The starting design is an 84-residue minibinder that lays its second and third helices against a largely helical face of its target, an HPt domain-containing protein from Paenibacillus.

Target sequence: MSKADRYQQIIQQTRIRFLADASLKMQDLQHRFEDYDHGRLSADHRTLPDAIHRHAHAIKGLALTLSYEGIDHICEEILNFILYQPDHVWTAEDIQYLRQMVTTLDGLLTEASSTQA

Starting design: SVEVKQELEREILDLEQELAGIFEAVGPEPKHQKQLTGLKDAIDQMKELVSKNEFGKAANLMSIYKAARIVFLMELEEEREAAN

This is the structural model for those sequences.
Amino acid sequence: MSKADRYQQIIQQTRIRFLADASLKMQDLQHRFEDYDHGRLSADHRTLPDAIHRHAHAIKGLALTLSYEGIDHICEEILNFILYQPDHVWTAEDIQYLRQMVTTLDGLLTEASSTQA
Amino acid sequence: SVEVKQELEREILDLEQELAGIFEAVGPEPKHQKQLTGLKDAIDQMKELVSKNEFGKAANLMSIYKAARIVFLMELEEEREAAN
């Protein structure tokens, strides 16, 4: 196996693992949005935006390095929006905007996973 | 277990020290600095996972991090060769 072939194998395997991990984070967010929509959020889930922030940050940390520029960009938008809510008061309109951005992120992750399969 | 936690903490420290050396060697190009900041964020996430005793998740992230670092260094080397 050539050096170039080995590096491509590492890149491909790394992308597959990254996208699989990111998909689990999206499933967690889907469940949290369902809980929010049905008024089932507990004290154990302090705020929905906190969970979105943690997952977007985790995904963003490696996205650019793995050549997922679109994923990096939407994660940055999510993080910036949350940063600009300094009093931690979240309206229904804010949550709907976060939902739209998370939906965009999920779509990009799904598209990337289809390309790697 | 305590042995798994201690081993992960030492390995994360080694990765952090290595990344600091890479930061020193890489120039100010915004793309590279964003990539390096992303790698640093991954190390910080490993530390948080270990502090919460989520060792499986920390080990998984560590494996992804190590591969992503290789990808970054390969990209950097290719850019330097193209510049010559």
């Amino acid at each position: 196996m050539s050096k170039a072939d080995r590096y491509q194998q590492i890149i491909q395997q790394t992308r597959i693992r990254f996208l699989a991990d990111a998909s689990l984070k999206m499933q967690d967010l889907q469940h949290r949005f369902e809980d929010y929509d049905h008024g089932r959020l507990s004290a154990d889930h302090r705020t929905l935006p906190d969970a979105i922030h943690r997952h977007a940050h985790a995904i963003k940390g490696l996205a650019l390095t793995l050549s997922y520029e679109g994923i990096d960009h939407i994660c940055e938008e999510i993080l910036n929006f949350i940063l600009y809510q300094p009093d931690h008061v979240w309206t229904a309109e804010d949550i709907q905007y976060l939902r739209q951005m998370v939906t965009t992120l999920d779509g990009l992750l799904t598209e990337a996973s289809s390309t790697q399969a | 277990s305590v042995e798994v936690k201690q081993e992960l903490e030492r390995e994360i420290l080694d990765l952090e020290q290595e990344l600091a050396g890479i930061f020193e060697a890489v120039g100010p190009e915004p793309k590279h600095q964003k990539q390096l900041t992303g790698l640093k964020d991954a190390i910080d996430q490993m530390k948080e996972l270990v502090s919460k005793n989520e060792f499986g998740k920390a080990a998984n992230l560590m494996s992804i991090y190590k591969a992503a670092r290789i990808v970054f260094l390969m990209e950097l080397e290719e850019e330097r060769e193209a510049a010559n």

All structures and binding effects described here are computed predictions; none has been measured.

On binder helix 2, Gln35, Asp41, Ala42 and Gln45 rest against target Leu64, His57, Leu62 and Ala58, respectively, while Lys34 forms a salt bridge with target Glu76. On helix 3, Ser63 hydrogen-bonds to target Arg17, and Ile64 nestles among target Arg17, Phe18 and Leu62. Farther along, binder Ala67, Val71 and Met74 meet target Thr14, Ile11 and Tyr7 in turn. Each variant below edits the best binder so far, called the template.

Binder Phe72, on helix 3, only grazes target Thr65. What does adding a hydroxyl with Phe72Tyr do? Predicted binding is about the same, and the template keeps phenylalanine. Tyrosine brushes target Thr65 just as lightly, so the hydroxyl seems to find nothing useful to do.

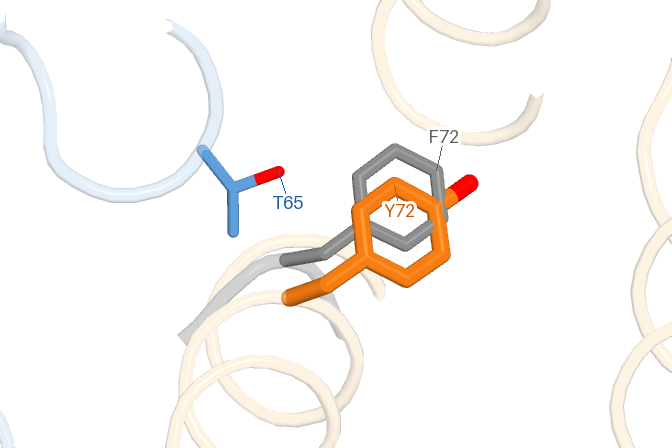
Phe72Tyr beside target Thr65, with the old side chain in gray, the new one in orange and target residues in blue. Dashes in these pictures mark polar contacts in a single prediction; the description keeps to bonds found in a majority of the models.

Next door, binder Val71 sits against target Ile11. How does Val71His fare? It is predicted to impair binding. The variant cannot be placed reliably on the target, so its contacts are unknown, but a larger, polar ring is plausibly a poor partner for isoleucine.

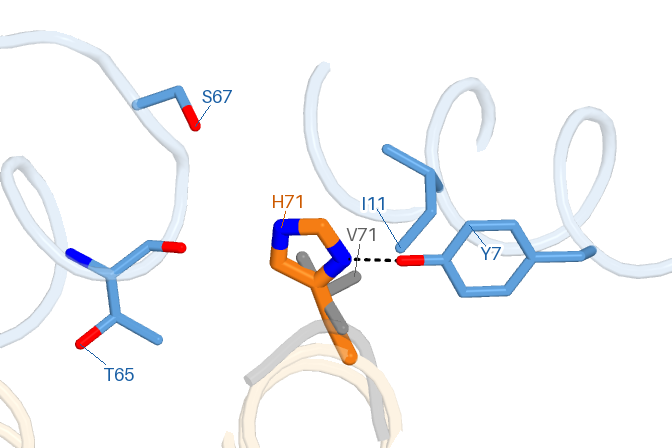
Val71His with target Tyr7, Ile11, Thr65 and Ser67.

A turn along helix 3, Met74 lies against target Tyr7. What follows from Met74Asp? The predicted effect is negative, and no dependable binding arrangement emerges. Methionine can mold itself to an aromatic ring, whereas the short, charged aspartate probably gives up that packing and prefers to stay in water.

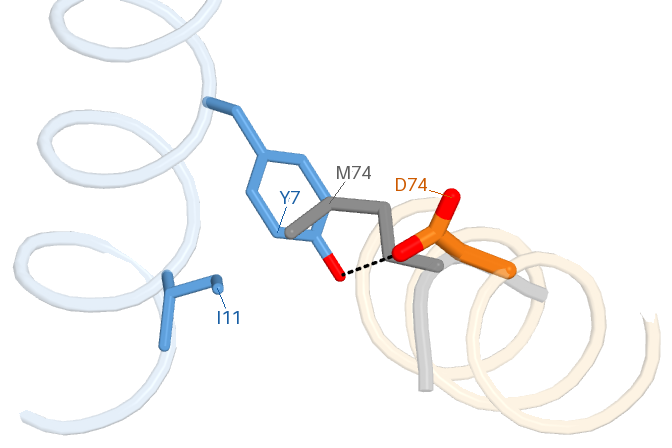
Met74Asp near target Tyr7 and Ile11.

Binder Glu75, also on helix 3, has no lasting contact with the target. What happens when Glu75Lys reverses its charge? The modelled interface improves, and this variant becomes the template. Lysine hydrogen-bonds to target Ser67 and to the backbone of target Thr65. The benefit may come from these bonds, from removing an acid that is poorly suited to the oxygen atoms there, or from both.

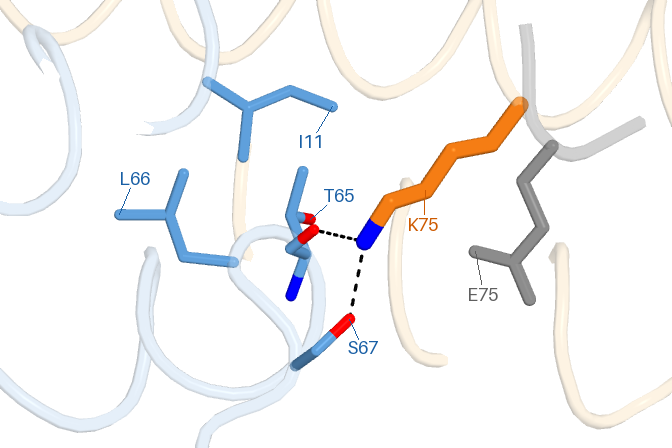
Glu75Lys with target Ile11, Thr65, Leu66 and Ser67.

What if Val71Ser puts a small hydroxyl-bearing side chain where the binder's valine meets target Ile11? The edit is predicted to impair binding severely, and the binder's placement becomes uncertain. Since both histidine and the smaller serine do poorly, excess size cannot be the whole problem: the position likely needs valine's nonpolar surface.

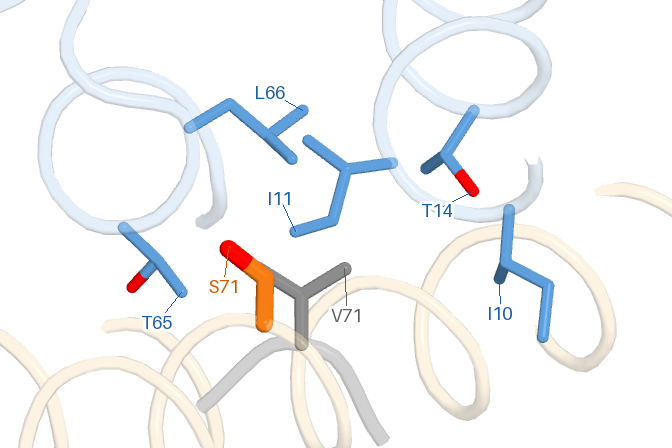
Val71Ser among target Ile10, Ile11, Thr14, Thr65 and Leu66.

Binder Phe72 still makes only glancing contact with target Thr65. What comes of Phe72Pro? The modelled interface deteriorates sharply. Proline keeps the glancing contact, but helix 2 sits differently: binder Gln35 and Leu39 gain contacts with target Thr65, while binder Asp41 and Gln45 lose their packing against target His57 and Ala58. Proline lacks the backbone amide hydrogen that a helix relies on, so it may distort helix 3 and shift its neighbor.

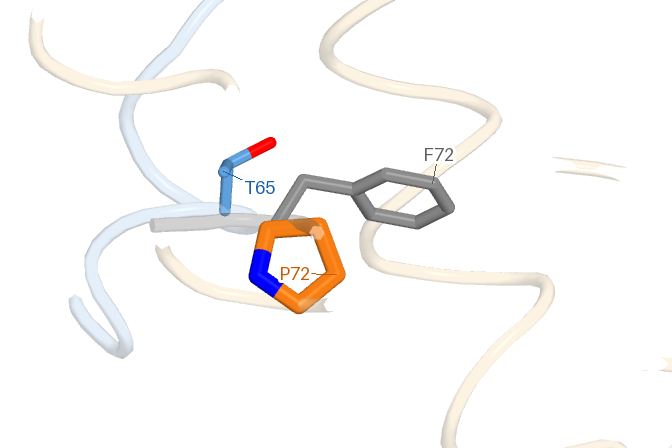
Phe72Pro next to target Thr65.

On binder helix 2, Asp41 both touches and hydrogen-bonds to target His57. How does the longer, uncharged side chain of Asp41Met compare? The predicted effect is positive, and Met41 joins the template. It lies against target His57 and Lys60. Nearby, binder Leu39 gains a backbone-to-backbone hydrogen bond with target Gly61, although binder Gln45 loses its bond to target His57. Covering the histidine ring and the lysine's hydrocarbon stem appears to be worth more than the aspartate's hydrogen bond.

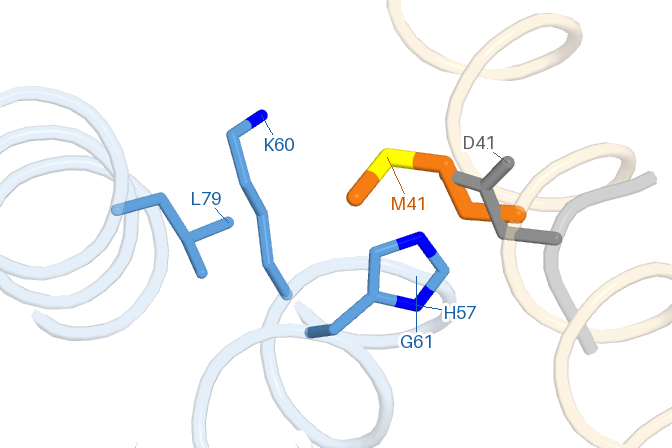
Asp41Met with target His57, Lys60, Gly61 and Leu79.

In this template, binder Val71 contacts target Ile11, Thr65 and Leu66. What does Val71Lys do there? Its predicted effect is strongly negative, leaving no trustworthy pose to inspect. A likely cause is the cost of forcing a long, charged side chain into a mostly nonpolar patch.

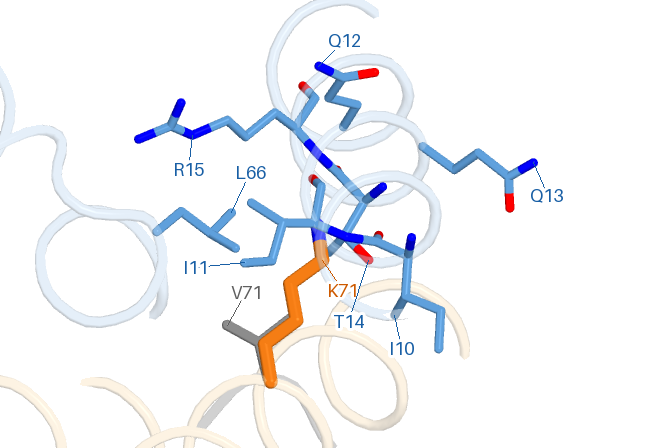
Val71Lys, overlaid on the earlier design's pose, with target Ile10, Ile11, Gln12, Gln13, Thr14, Arg15 and Leu66.

Binder Lys34 on helix 2 now skims target Leu64, and binder Tyr65 on helix 3 skims target Leu62. What do Lys34Arg and Tyr65Thr do together? Predicted binding is essentially unchanged, and neither edit is kept. Each new side chain settles more firmly on its leucine, and binder Ile70 reaches target Ile10, but binder Glu78 leaves target Tyr7. These shifts may offset one another or simply matter little.

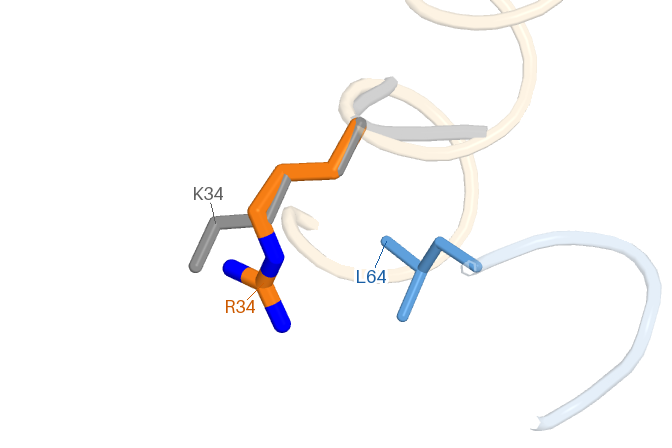
Lys34Arg beside target Leu64.

What happens when Phe72Gly removes the binder ring that brushes target Thr65? The edit is predicted to impair binding greatly. Glycine stays marginally in touch with that threonine, and binder Ile70 and Lys75 gain contacts with target Ile10 and Leu64. However, the backbone bond between binder Leu39 and target Gly61 disappears, as does the packing of binder Met74 and Glu78 on target Ile10 and Tyr7. With tyrosine tolerated and both proline and glycine costly, this position probably supports the binder's own helical structure.

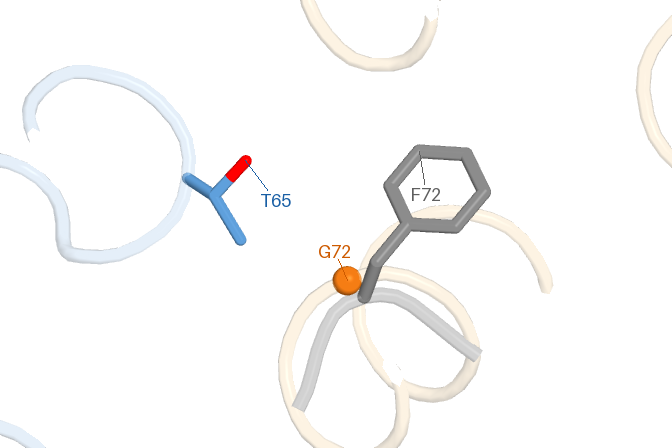
Phe72Gly next to target Thr65.

Binder Met41 covers target His57 and Lys60, while binder Tyr65 just reaches target Leu62. How does the pair Met41Arg and Tyr65Arg fare? The modelled interface deteriorates badly. Binder Arg41 retains only target His57, and binder Arg65 finds no stable partner. Binder Leu39, Ala42 and Asn60 also lose their links to target Gly61, Leu62 and Asp21. Repulsion between the new Arg41 and target Lys60 could contribute, but the two edits cannot be judged separately.

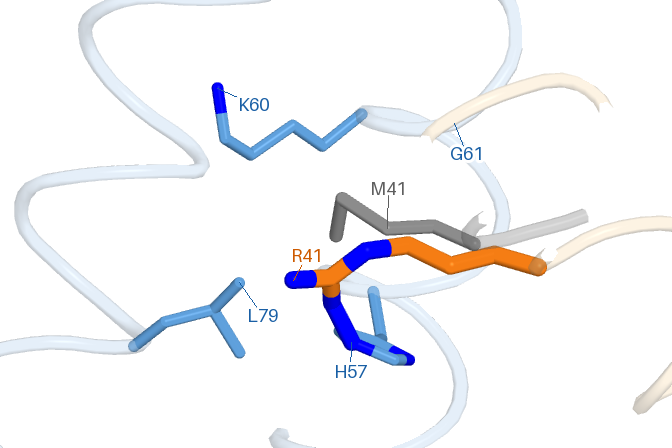
Met41Arg with target His57, Lys60, Gly61 and Leu79.

Toward the end of binder helix 2, Lys52 lies close to target Arg54. What is the effect of Lys52Asp? It is predicted to improve binding and is carried forward. Aspartate forms salt bridges with target Arg54 and with Arg46 in a target loop. Binder Glu54 also pairs with target Arg54, and binder Val71 picks up target Thr14. The likely explanation is that repulsion between positive charges has become attraction.

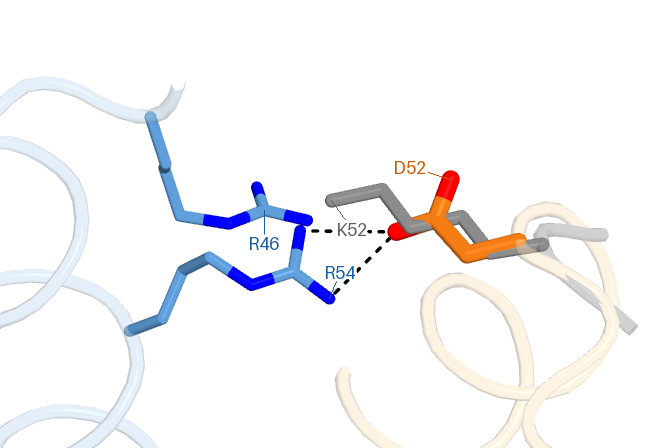
Lys52Asp facing target Arg46 and Arg54.

What about an acid, through Met41Glu, where the binder's methionine spans target His57 and Lys60? The predicted effect is negative. Glutamate holds on to the histidine but loses the lysine, forming no salt bridge despite their opposite charges; elsewhere, binder Lys34 settles against target Leu64. Both acids rank below methionine here, which suggests that this site rewards nonpolar packing more than charge pairing.

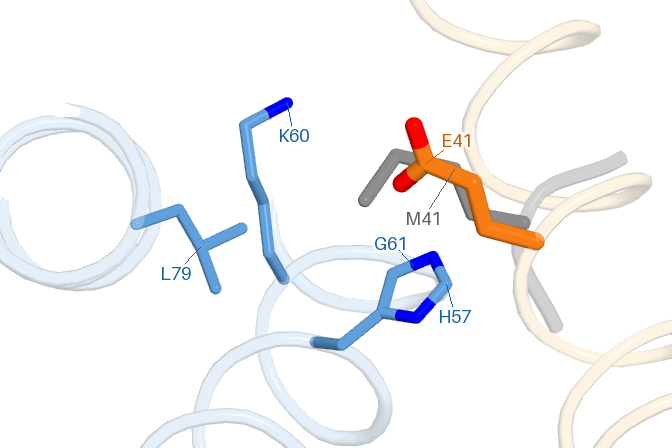
Met41Glu with target His57, Lys60, Gly61 and Leu79.

On binder helix 3, Asn60 hydrogen-bonds to target Asp21, and Ile64 fits among target Arg17, Phe18, Asp21 and Leu62. What do Asn60His and Ile64Tyr bring? Together they are predicted to impair binding heavily. Histidine preserves the hydrogen bond, while tyrosine keeps the old neighbors except target Phe18. Binder Ala42 loses target Leu62, though binder Lys34 gains target Leu64. The bulky tyrosine may fit poorly where isoleucine sat, but neither edit is tested alone.

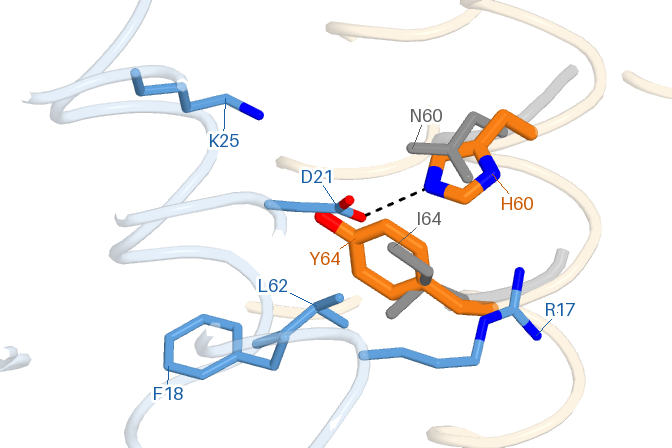
Ile64Tyr and Asn60His with target Arg17, Phe18, Asp21, Lys25 and Leu62.

Binder Ser63 hydrogen-bonds to target Arg17, and binder Val71 is surrounded by target Ile11, Thr14, Thr65 and Leu66. What results from combining Ser63Pro with Val71Phe? The predicted effect is large and negative. Proline touches the arginine without the hydrogen bond, and phenylalanine keeps only target Ile11 and Thr65. Binder Asn60 and Ile64 lose target Asp21, and binder Met74 loses target Ile10, while binder Met41 gains target Gly61. A disturbed helix, an oversized ring or both could be responsible.

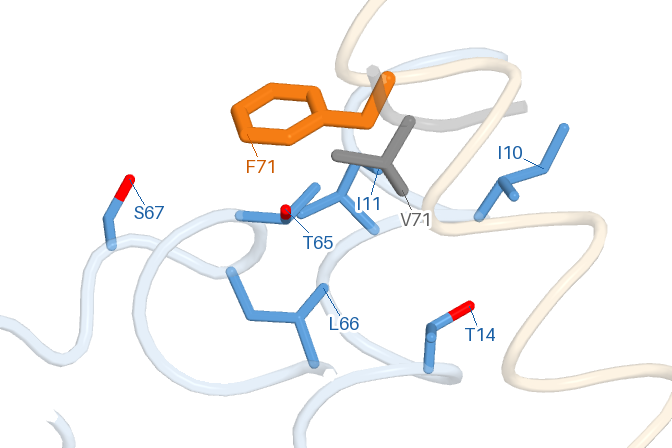
Val71Phe among target Ile10, Ile11, Thr14, Thr65, Leu66 and Ser67.

Binder Ala68, in the middle of helix 3, lightly touches target Thr14, Leu62 and Thr65. How does the interface respond to Ala68Tyr? In the model it deteriorates steeply, and the binder has no well-defined position. Alanine's light contacts probably mark a narrow space between the proteins, with room for a methyl group but not an aromatic ring.

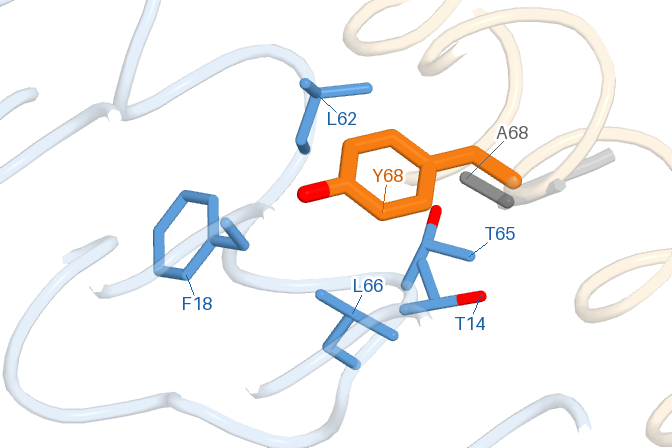
Ala68Tyr with target Thr14, Phe18, Leu62, Thr65 and Leu66.

Back on helix 2, binder Gln35 leans on target Leu64. What does Gln35Met do? The predicted effect is roughly neutral, so the template stands. Methionine reaches target Thr65 as well as Leu64, and binder Lys34 also closes on that leucine. These added contacts do not explain the lack of a gain.

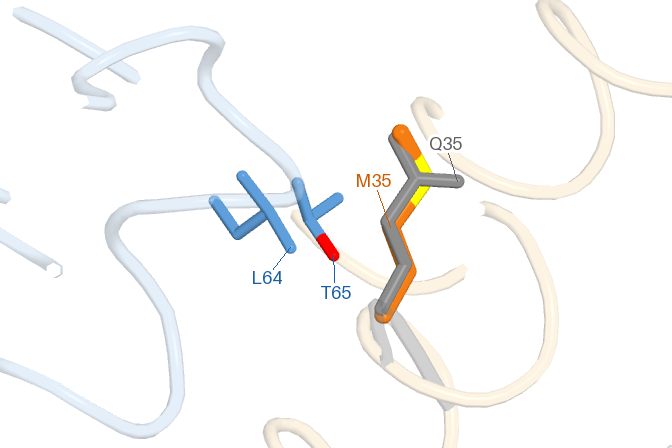
Gln35Met beside target Leu64 and Thr65.

Binder Leu49 on helix 2 grazes target Arg54, and binder Lys75 hydrogen-bonds to target Ser67. What happens with Leu49Tyr and Lys75Val together? The modelled interface improves, and both edits enter the template. Tyrosine lies against target Arg54, as binder Glu48 now does too. Valine gives up the hydrogen bond and only brushes target Ile11, while binder Val71 loses target Thr65. An aromatic ring against arginine is a plausible source of the gain, though the credit cannot be divided. Lysine's hydrogen bond appears dispensable, at least in this combination.

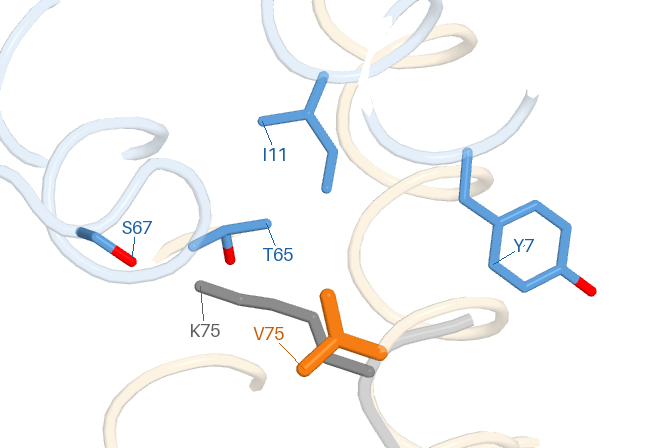
Lys75Val with target Tyr7, Ile11, Thr65 and Ser67.

This variant is the best overall, with predicted binding far better than that of the starting design and a confidently modelled interface. Its net edits are Asp41Met, Leu49Tyr, Lys52Asp and Glu75Val.

Final design: SVEVKQELEREILDLEQELAGIFEAVGPEPKHQKQLTGLKMAIDQMKEYVSDNEFGKAANLMSIYKAARIVFLMVLEEEREAAN

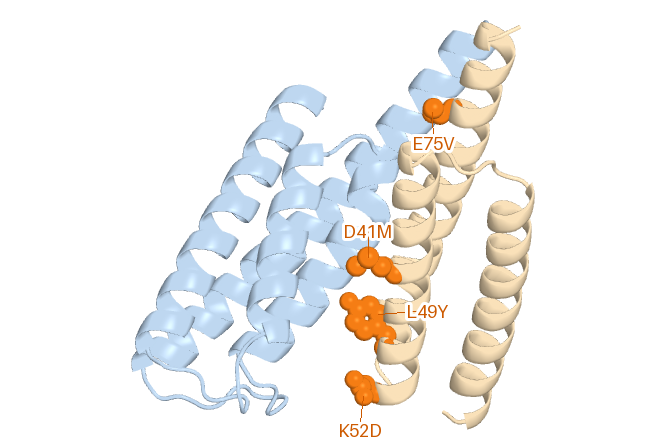
The whole final complex, with the target in pale blue, the binder in pale orange and the side chains that differ from the start as orange spheres.

Against this target, the predictions favor a closely fitted nonpolar center. On binder helix 3, that means isoleucine at 64 against target Phe18 and Leu62, a small residue at 68, valine at 71 against target Ile11, Thr14 and Leu66, and methionine at 74 against target Tyr7 and Ile10. On helix 2, it means a long, uncharged side chain such as methionine at 41, across target His57 and Lys60.

Around that center, they favor complementary charge. Acids at binder 52 and 54 meet target Arg46 and Arg54, with binder Tyr49 alongside. In the final model, binder Asn60 and Ser63 also hydrogen-bond to target Asp21 and Arg17, and binder Glu77, Glu78 and Glu81 pair with target Lys3, although no variant isolates these contributions.

The predictions argue against polar or charged side chains at binder 71, acids at 41, 74 and probably 75, a positive charge at 52, and bulk at 68. From paired edits, they hint against aromatic rings at 64 and 71, arginine at 41 or 65, and proline at 63. They also favor an aromatic residue over proline or glycine at binder 72, even though that position hardly meets the target.